The target is the ribosome-associated translation inhibitor RaiA from Gemmatimonadota.

Target sequence: MDVPPEIAFRGLEPTDALKSRILEGIDDLEEVHSRMVSCRVVVEDTTPGRTSGKVFRVRVDVGIPGNSLVVDWKPETDDDVVDADQAIRNAFSVARRRLRKAGEKTRAGL

Starting binder sequence: QLRRFSERARRYMLKRLSWILRVFGSREPRAPNGRNVEELSPEEQIEWLRRNFPRHYERWAARAQ

The two are predicted to dock like this:
Amino acid sequence: MDVPPEIAFRGLEPTDALKSRILEGIDDLEEVHSRMVSCRVVVEDTTPGRTSGKVFRVRVDVGIPGNSLVVDWKPETDDDVVDADQAIRNAFSVARRRLRKAGEKTRAGL
Amino acid sequence: QLRRFSERARRYMLKRLSWILRVFGSREPRAPNGRNVEELSPEEQIEWLRRNFPRHYERWAARAQ
């Protein structure tokens, strides 16, 4: 990927630790798909009124030649609520799986 | 001991440095002489990356080879 990734935080402090986690996630994606052209990541605290049990949403938008892939991760239930670091890791795990599958179709010409 | 890079691998590492500066900001660089990191030589820039972002450096250095 020739351009810097775009990273945005909504409703939470953009800490160096979370930025580093996102860069690690992007590295994971590049390992499974060598032709990524862009990546945009948005991390959102959807519960600004809470002091504990915050619900984070993570969107990963990946540009590849001729297409795009979007993962919009959020917990399925209140029992699945995780902190921002884990939410980022979960979103990138989904993105990695989907991007690997897309890369296999491109090589196969399907 | 500092890792030596081929010309192509060095270019890869310098591009990753530019990502770090974009993502983490470069308003107040921590170069030894108070200069902006972008004003350092290529070798000094890669050493700065190694010291300040060691996990990213190691991963990118391995991929650049």
């Amino acid at each position: 990927m020739d351009v810097p990734p775009e990273i945005a935080f909504r409703g939470l402090e953009p800490t160096d630790a979370l930025k580093s986690r996102i860069l690690e996630g992007i590295d994971d994606l590049e390992e499974v798909h060598s032709r990524m052209v862009s990546c945009r990541v948005v991390v959102e605290d959807t519960t600004p009124g809470r002091t504990s049990g915050k619900v984070f949403r993570v969107r990963v938008d990946v540009g590849i030649p001729g297409n795009s892939l979007v993962v919009d991760w959020k917990p399925e239930t209140d029992d699945d609520v995780v902190d921002a670091d884990q939410a980022i890791r979960n979103a990138f795990s989904v993105a990695r799986r989907r991007l690997r599958k897309a890369g296999e179709k491109t090589r196969a010409g399907l | 001991q500092l890792r030596r890079f081929s010309e192509r691998a060095r270019r890869y590492m310098l591009k990753r440095l530019s990502w770090i500066l974009r993502v983490f900001g470069s308003r107040e660089p921590r170069a030894p002489n108070g200069r902006n990191v972008e004003e350092l030589s290529p070798e000094e820039q890669i050493e700065w990356l190694r010291r300040n972002f060691p996990r990213h450096y190691e991963r990118w250095a391995a991929r650049a080879q």

All structures and binding effects described here are predicted by computation, and none is a laboratory measurement.

The first variant carries W19L, I20F, V23S and F24A, all in the binder's first helix. Predicted affinity falls sharply, and the starting design remains the parent, the best design so far. In the parent, Trp19 covers target Met1, Val3, Pro4 and Pro5, Val23 meets target Ile7 and Lys19, and Phe24 lies against target Asp16, Lys19, Ser20 and Leu23. The variant cannot be placed reliably, plausibly because so much nonpolar surface disappears at once.

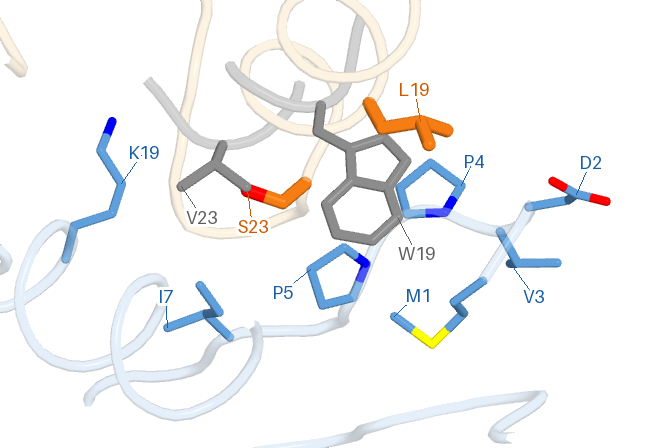
W19L and V23S near target Met1 through Pro5, Ile7 and Lys19, with old side chains gray, new ones orange and target residues blue. Here and below, any dashes link polar atoms that lie close in one sampled model; only those that persist from model to model count as bonds in the text.

V23L with R55E leaves predicted affinity about level, so the parent stays. The binder's new leucine keeps valine's contacts, including a backbone hydrogen bond to target Lys19, and also reaches target Leu23. In the binder's third helix, Glu55 trades a salt bridge with target Glu24 for like-charge repulsion. The two effects may cancel.

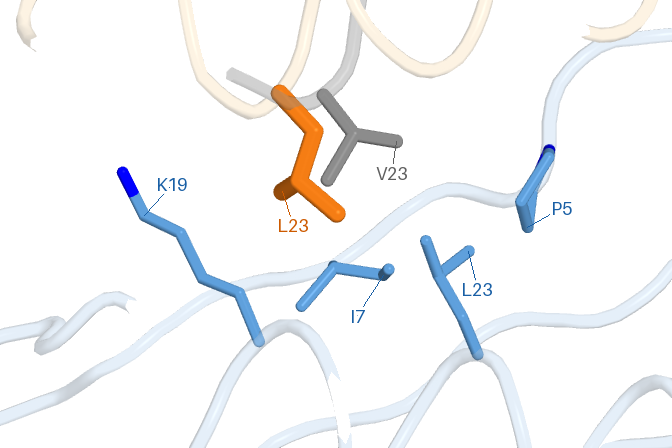
V23L beside target Pro5, Ile7, Lys19 and Leu23.

I20Y and R22Y together are expected to hurt badly. In the parent, Ile20 only grazes target Leu23, while Arg22 rests against target Pro4. Two bulky rings may crowd this edge of the interface, but with no dependable model of the complex the cause stays open.

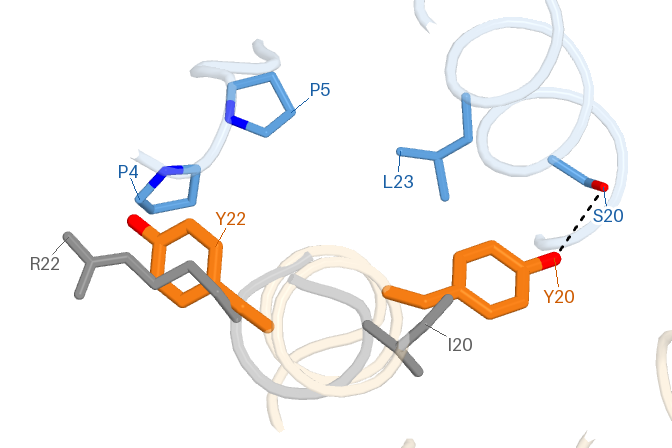
I20Y and R22Y near target Pro4, Pro5, Ser20 and Leu23.

The variant with V23I and S26L comes out ahead in the prediction and becomes the parent. Binder Ile23 retains the contacts with target Ile7 and Lys19, and its extra carbon brings target Leu23 within reach, which probably fills this nonpolar patch better. Binder position 26, in a loop, makes no lasting target contact as serine or leucine, though an indirect contribution is possible.

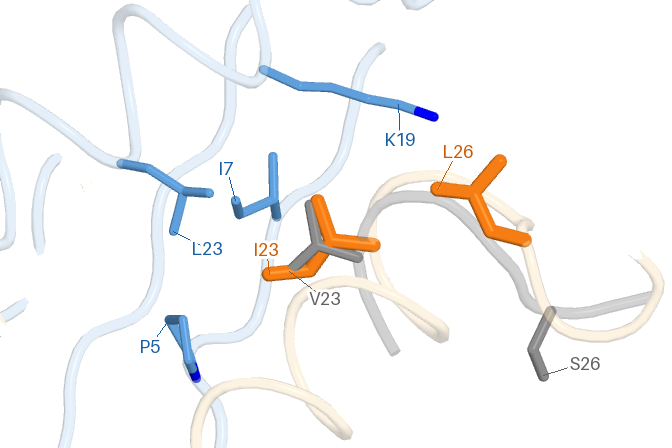
V23I and S26L with target Pro5, Ile7, Lys19 and Leu23.

For R16M, I23M, F24L and R63N, the predicted effect is strongly negative. The parent's Arg16 forms a salt bridge with target Glu30, and Arg63 hydrogen-bonds to that residue's backbone. The variant removes both charges while reshaping the nonpolar pair at binder positions 23 and 24. Its placement is uncertain, and no single mutation can be blamed.

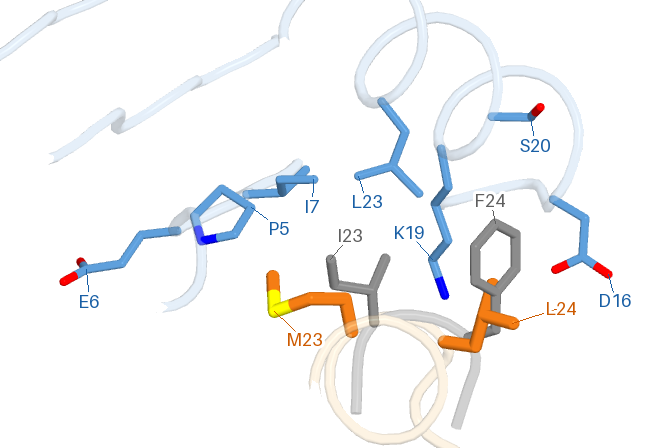
I23M and F24L laid onto the parent's pose, near target Pro5, Ile7, Asp16, Lys19, Ser20 and Leu23.

With W19Q and I23D, predicted affinity drops steeply. No convincing bound arrangement emerges. Glutamine lacks the broad ring that binder Trp19 lays over the target's N-terminal residues, and aspartate would put a charge against target Ile7 and Leu23. Burying polar groups on these greasy surfaces is probably costly.

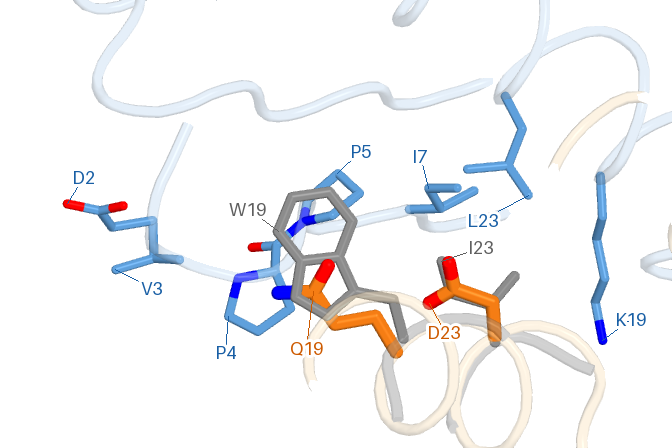
W19Q and I23D laid onto the parent's pose, near target Val3, Pro4, Pro5, Ile7, Lys19 and Leu23.

F24H with H56S comes out behind in the prediction. Binder His24 gains a hydrogen bond to target Asp16 and still meets Lys19, but gives up phenylalanine's contacts with Ser20 and Leu23. Binder Ser56 loses histidine's hold on target Leu23 and Asp27. Both mutations uncover target Leu23, which the new polar contact apparently cannot offset.

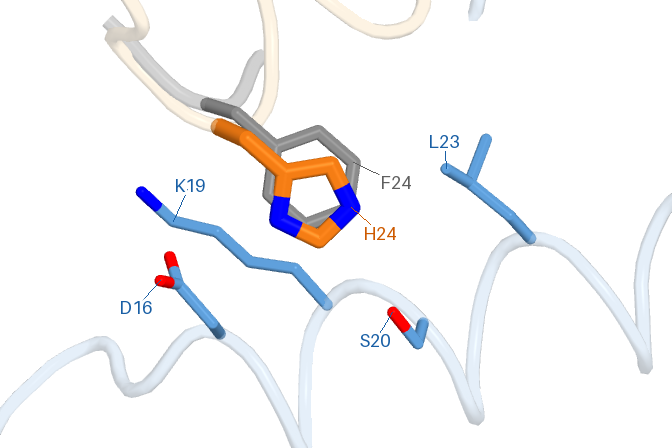
F24H beside target Asp16, Lys19, Ser20 and Leu23.

K15R and R16A are expected to hurt considerably. Binder Ala16 cannot maintain the salt bridge to target Glu30. Arg15 takes it over and touches target Met1, leaving Asp2, where lysine sat. Binder Arg59 also loses its links to target Asp27 and Glu31. A positive charge at 15 seems a poor substitute for one at 16.

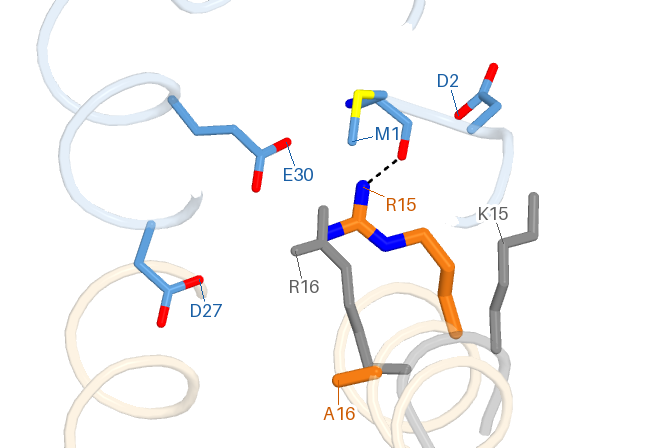
K15R and R16A with target Met1, Asp2, Asp27 and Glu30.

The pairing of K15P and W19L falls far behind in the prediction. It yields no trustworthy complex. Proline removes the lysine beside target Asp2 and, lacking a backbone NH, may distort the binder's first helix. Leucine offers the target's N-terminal loop much less surface than tryptophan does.

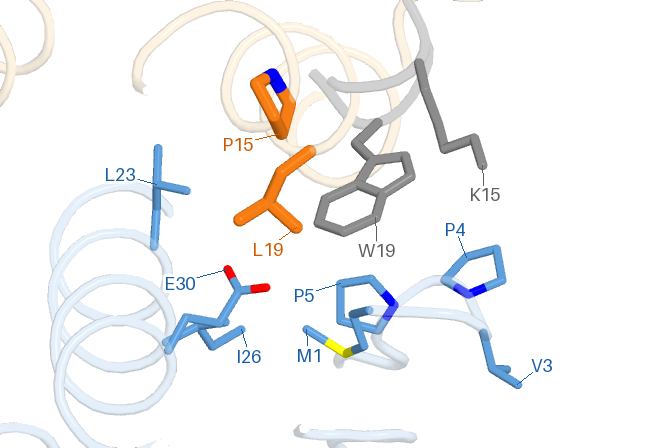
K15P and W19L near target Met1, Val3, Pro4, Pro5, Leu23 and Glu30.

Combining I23L, F24L, R59H and R63K has a large negative predicted effect. The binding mode is unresolved. Leucine at binder position 23 was tolerated earlier, so suspicion falls on losing the Phe24 ring or altering the arginines. The parent's Arg59 bridges target Asp28 and Glu31, a job that shorter, mostly neutral histidine is unlikely to do.

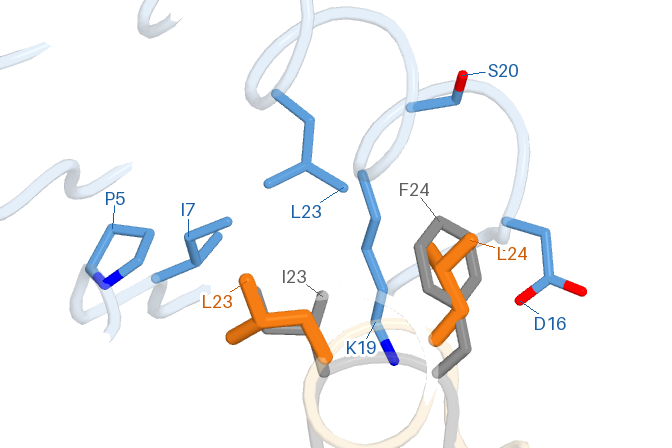
I23L and F24L near target Pro5, Ile7, Asp16, Lys19, Ser20 and Leu23.

Predicted affinity falls with F24L and H56T. The binder's Leu24 touches target Lys19 and Leu23 but no longer Asp16 or Ser20. Thr56 merely brushes target Asp27, where histidine formed a hydrogen bond, and binder Arg59 and Trp60 lose their packing against that aspartate. The smaller side chains appear to leave the interface looser.

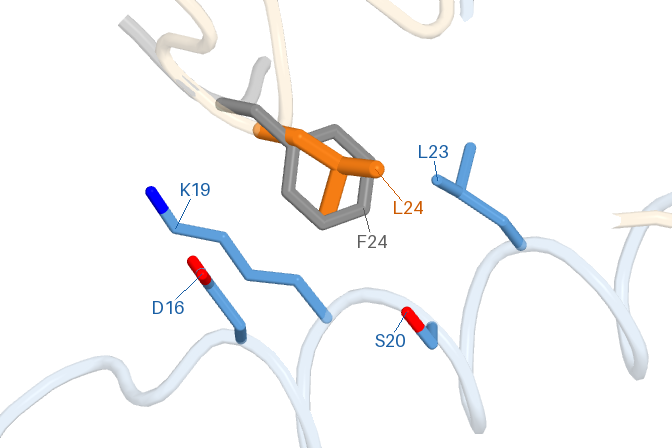
F24L beside target Asp16, Lys19, Ser20 and Leu23.

R59Y with R63M is expected to hurt a great deal. Binder Tyr59 stays against target Asp27 and hydrogen-bonds to its backbone, but the salt bridges to Asp28 and Glu31 vanish. Binder Met63 loses touch with target Glu30. This acidic stretch seems to need positive charge from the third helix, and a regained bridge from binder Arg55 to target Glu24 does not compensate.

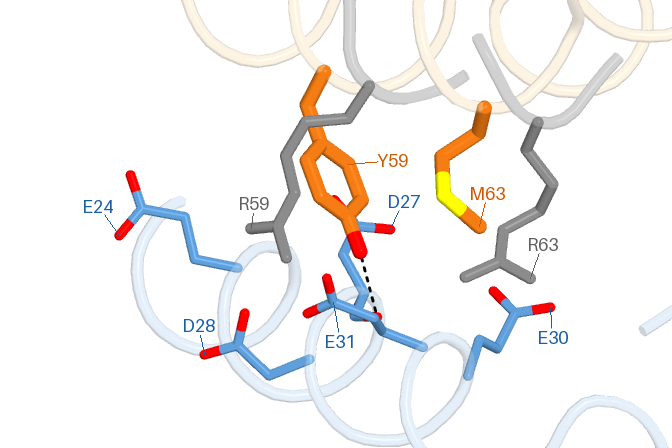
R59Y and R63M facing target Glu24, Asp27, Asp28, Glu30 and Glu31.

For I23F and W60N, the predicted effect is roughly neutral, and the parent is kept. Binder Phe23 holds target Ile7 and Lys19 but not Leu23. Asn60 preserves tryptophan's hydrogen bond to target Asp27 without its packing. Gains elsewhere, such as binder Trp19 reaching target Asp2, may balance these losses.

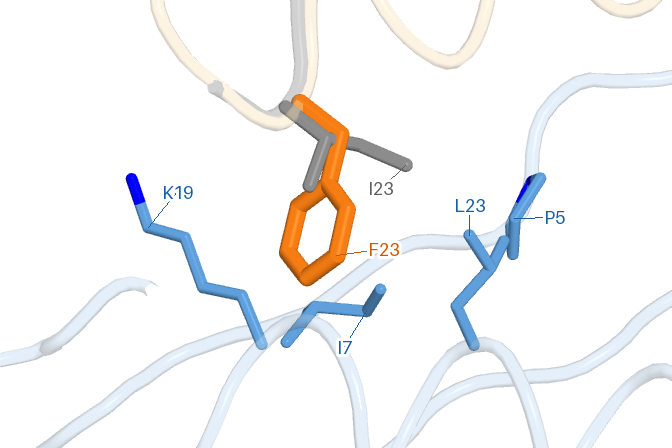
I23F beside target Pro5, Ile7, Lys19 and Leu23.

Y12F, K15R, H56F and W60Y together are expected to help, and all four pass into the new parent. Binder Phe56 gives up the hydrogen bond to target Asp27 but spreads across Ser20, Leu23 and Glu24, while binder Phe24 slips off target Leu23. Tyr60 keeps both the packing and the hydrogen bond at target Asp27. Arg15 forms a salt bridge with target Asp2, and binder position 12 stays out of contact. Broader coverage of the target helix is a plausible cause, although no mutation is tested alone.

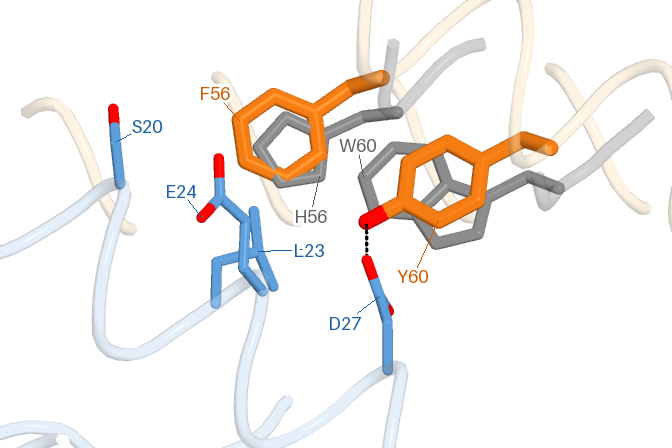
H56F and W60Y against target Ser20, Leu23, Glu24 and Asp27.

W19L with F56H sends predicted affinity far down. Binder Leu19 touches target Pro5 and Leu23 but abandons Met1, Val3 and Pro4. His56 retains only target Leu23, and binder Arg63 loses target Glu30. Histidine served at 56 in earlier parents, so uncovering the target's N-terminal loop is probably much of the cost.

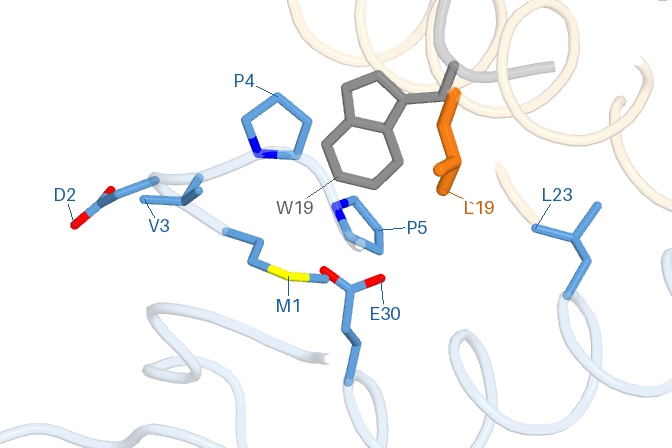
W19L with target Met1 through Pro5, Leu23 and Glu30.

The predicted effect of R16K and P29A is positive, making this variant the parent. Binder Lys16 forms the same salt bridges as arginine, to target Asp27 and Glu30, and Ala29 sits in a loop without target contact. Elsewhere, binder Trp19 now reaches target Glu30, Ile20 settles against target Leu23, and Arg63 shifts its packing from target Glu30 to Glu31. A subtle reseating may be responsible, since the mutated residues' own contacts do not explain the gain.

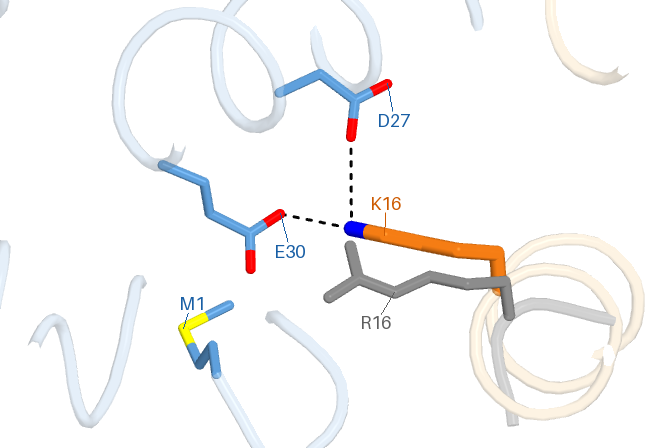
R16K with target Met1, Asp27 and Glu30.

R55K with R63N makes little difference to predicted affinity, and neither is carried forward. Binder position 55 has no stable partner before or after. Asn63 replaces salt bridges to target Asp27, Glu30 and Glu31 with a hydrogen bond to Glu31. Charge at 63 thus looks dispensable here, perhaps because binder Lys16 and Arg59 still serve the acidic patch.

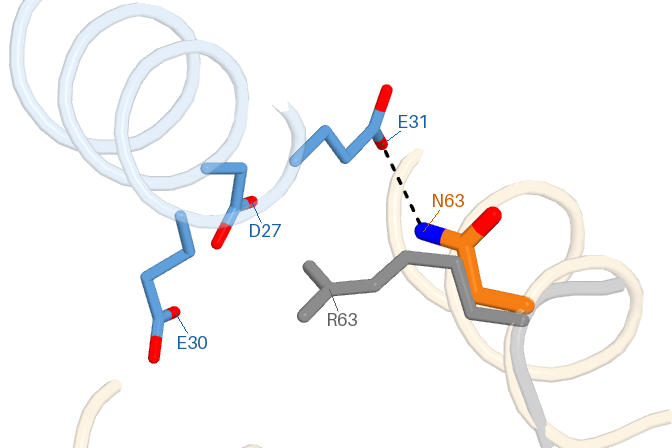
R63N facing target Asp27, Glu30 and Glu31.

The variant with W19F and R63Y comes out behind in the prediction. Binder Phe19 still covers the target's N-terminal loop, adding Asp2, but does not extend to Glu30. Tyr63 makes no lasting contact with the acidic residues that arginine engaged. Either the smaller ring or the lost polar contacts could account for the decline.

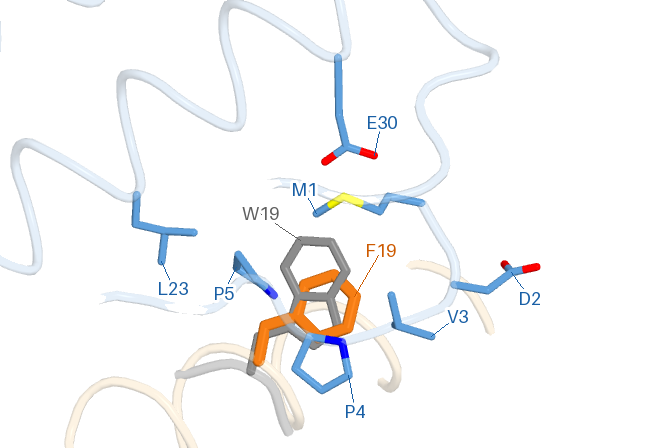
W19F with target Met1 through Pro5, Leu23 and Glu30.

F56L with R63Q is expected to hurt severely. Binder Leu56 only skims target Leu23, Glu24 and Asp27, in place of phenylalanine's firm packing, and binder Ile23 also loses target Leu23. Gln63 hydrogen-bonds to target Glu31 much as the tolerated asparagine did, which points to the missing ring at 56 as the likelier cause.

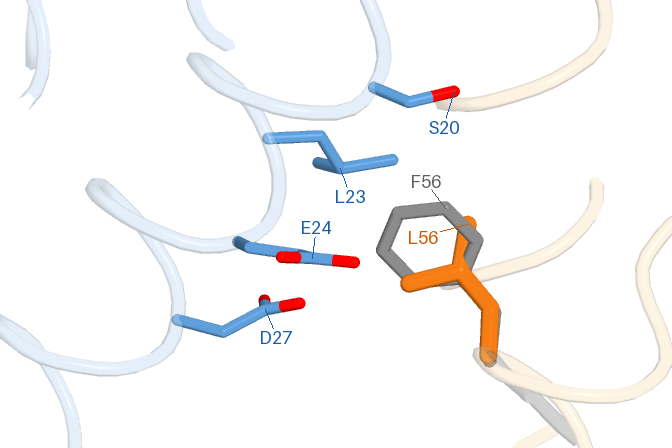
F56L beside target Ser20, Leu23, Glu24 and Asp27.

The best design overall carries Y12F, K15R, R16K, V23I, S26L, P29A, H56F and W60Y. It comes out far ahead of the start in the prediction, with a confidently modelled interface.

Final binder sequence: QLRRFSERARRFMLRKLSWILRIFGLREARAPNGRNVEELSPEEQIEWLRRNFPRFYERYAARAQ

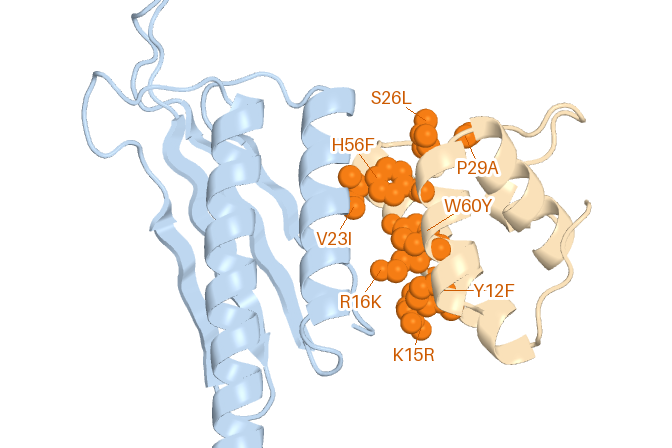
The final complex, with the target pale blue, the binder pale orange and side chains that differ from the start as orange spheres.

Against RaiA, the predictions favor large nonpolar side chains flanked by positive charge. On the binder's first helix, they favor tryptophan at 19 over the target's N-terminal loop, phenylalanine at 24 against target Asp16, Lys19 and Ser20, and a hydrophobic residue at 23 against target Ile7 and Leu23. Isoleucine appears best there, with leucine and phenylalanine tolerated. On the third helix, they favor phenylalanine at 56 across target Ser20, Leu23 and Glu24, and a hydrogen-bond donor such as tyrosine at 60 for target Asp27.

The target's acidic Asp27, Asp28, Glu30 and Glu31 are best met, in these models, by lysine or arginine at binder position 16 and arginine at 59, with arginine or asparagine at 63. Binder Arg15 sits well beside target Asp2. Although mutations were always tested in combination, the predictions argue against smaller side chains at binder positions 19, 24 and 56, polar ones at 23, aromatic rings at 20, proline within the first helix, and removing the charge at 16 or 59.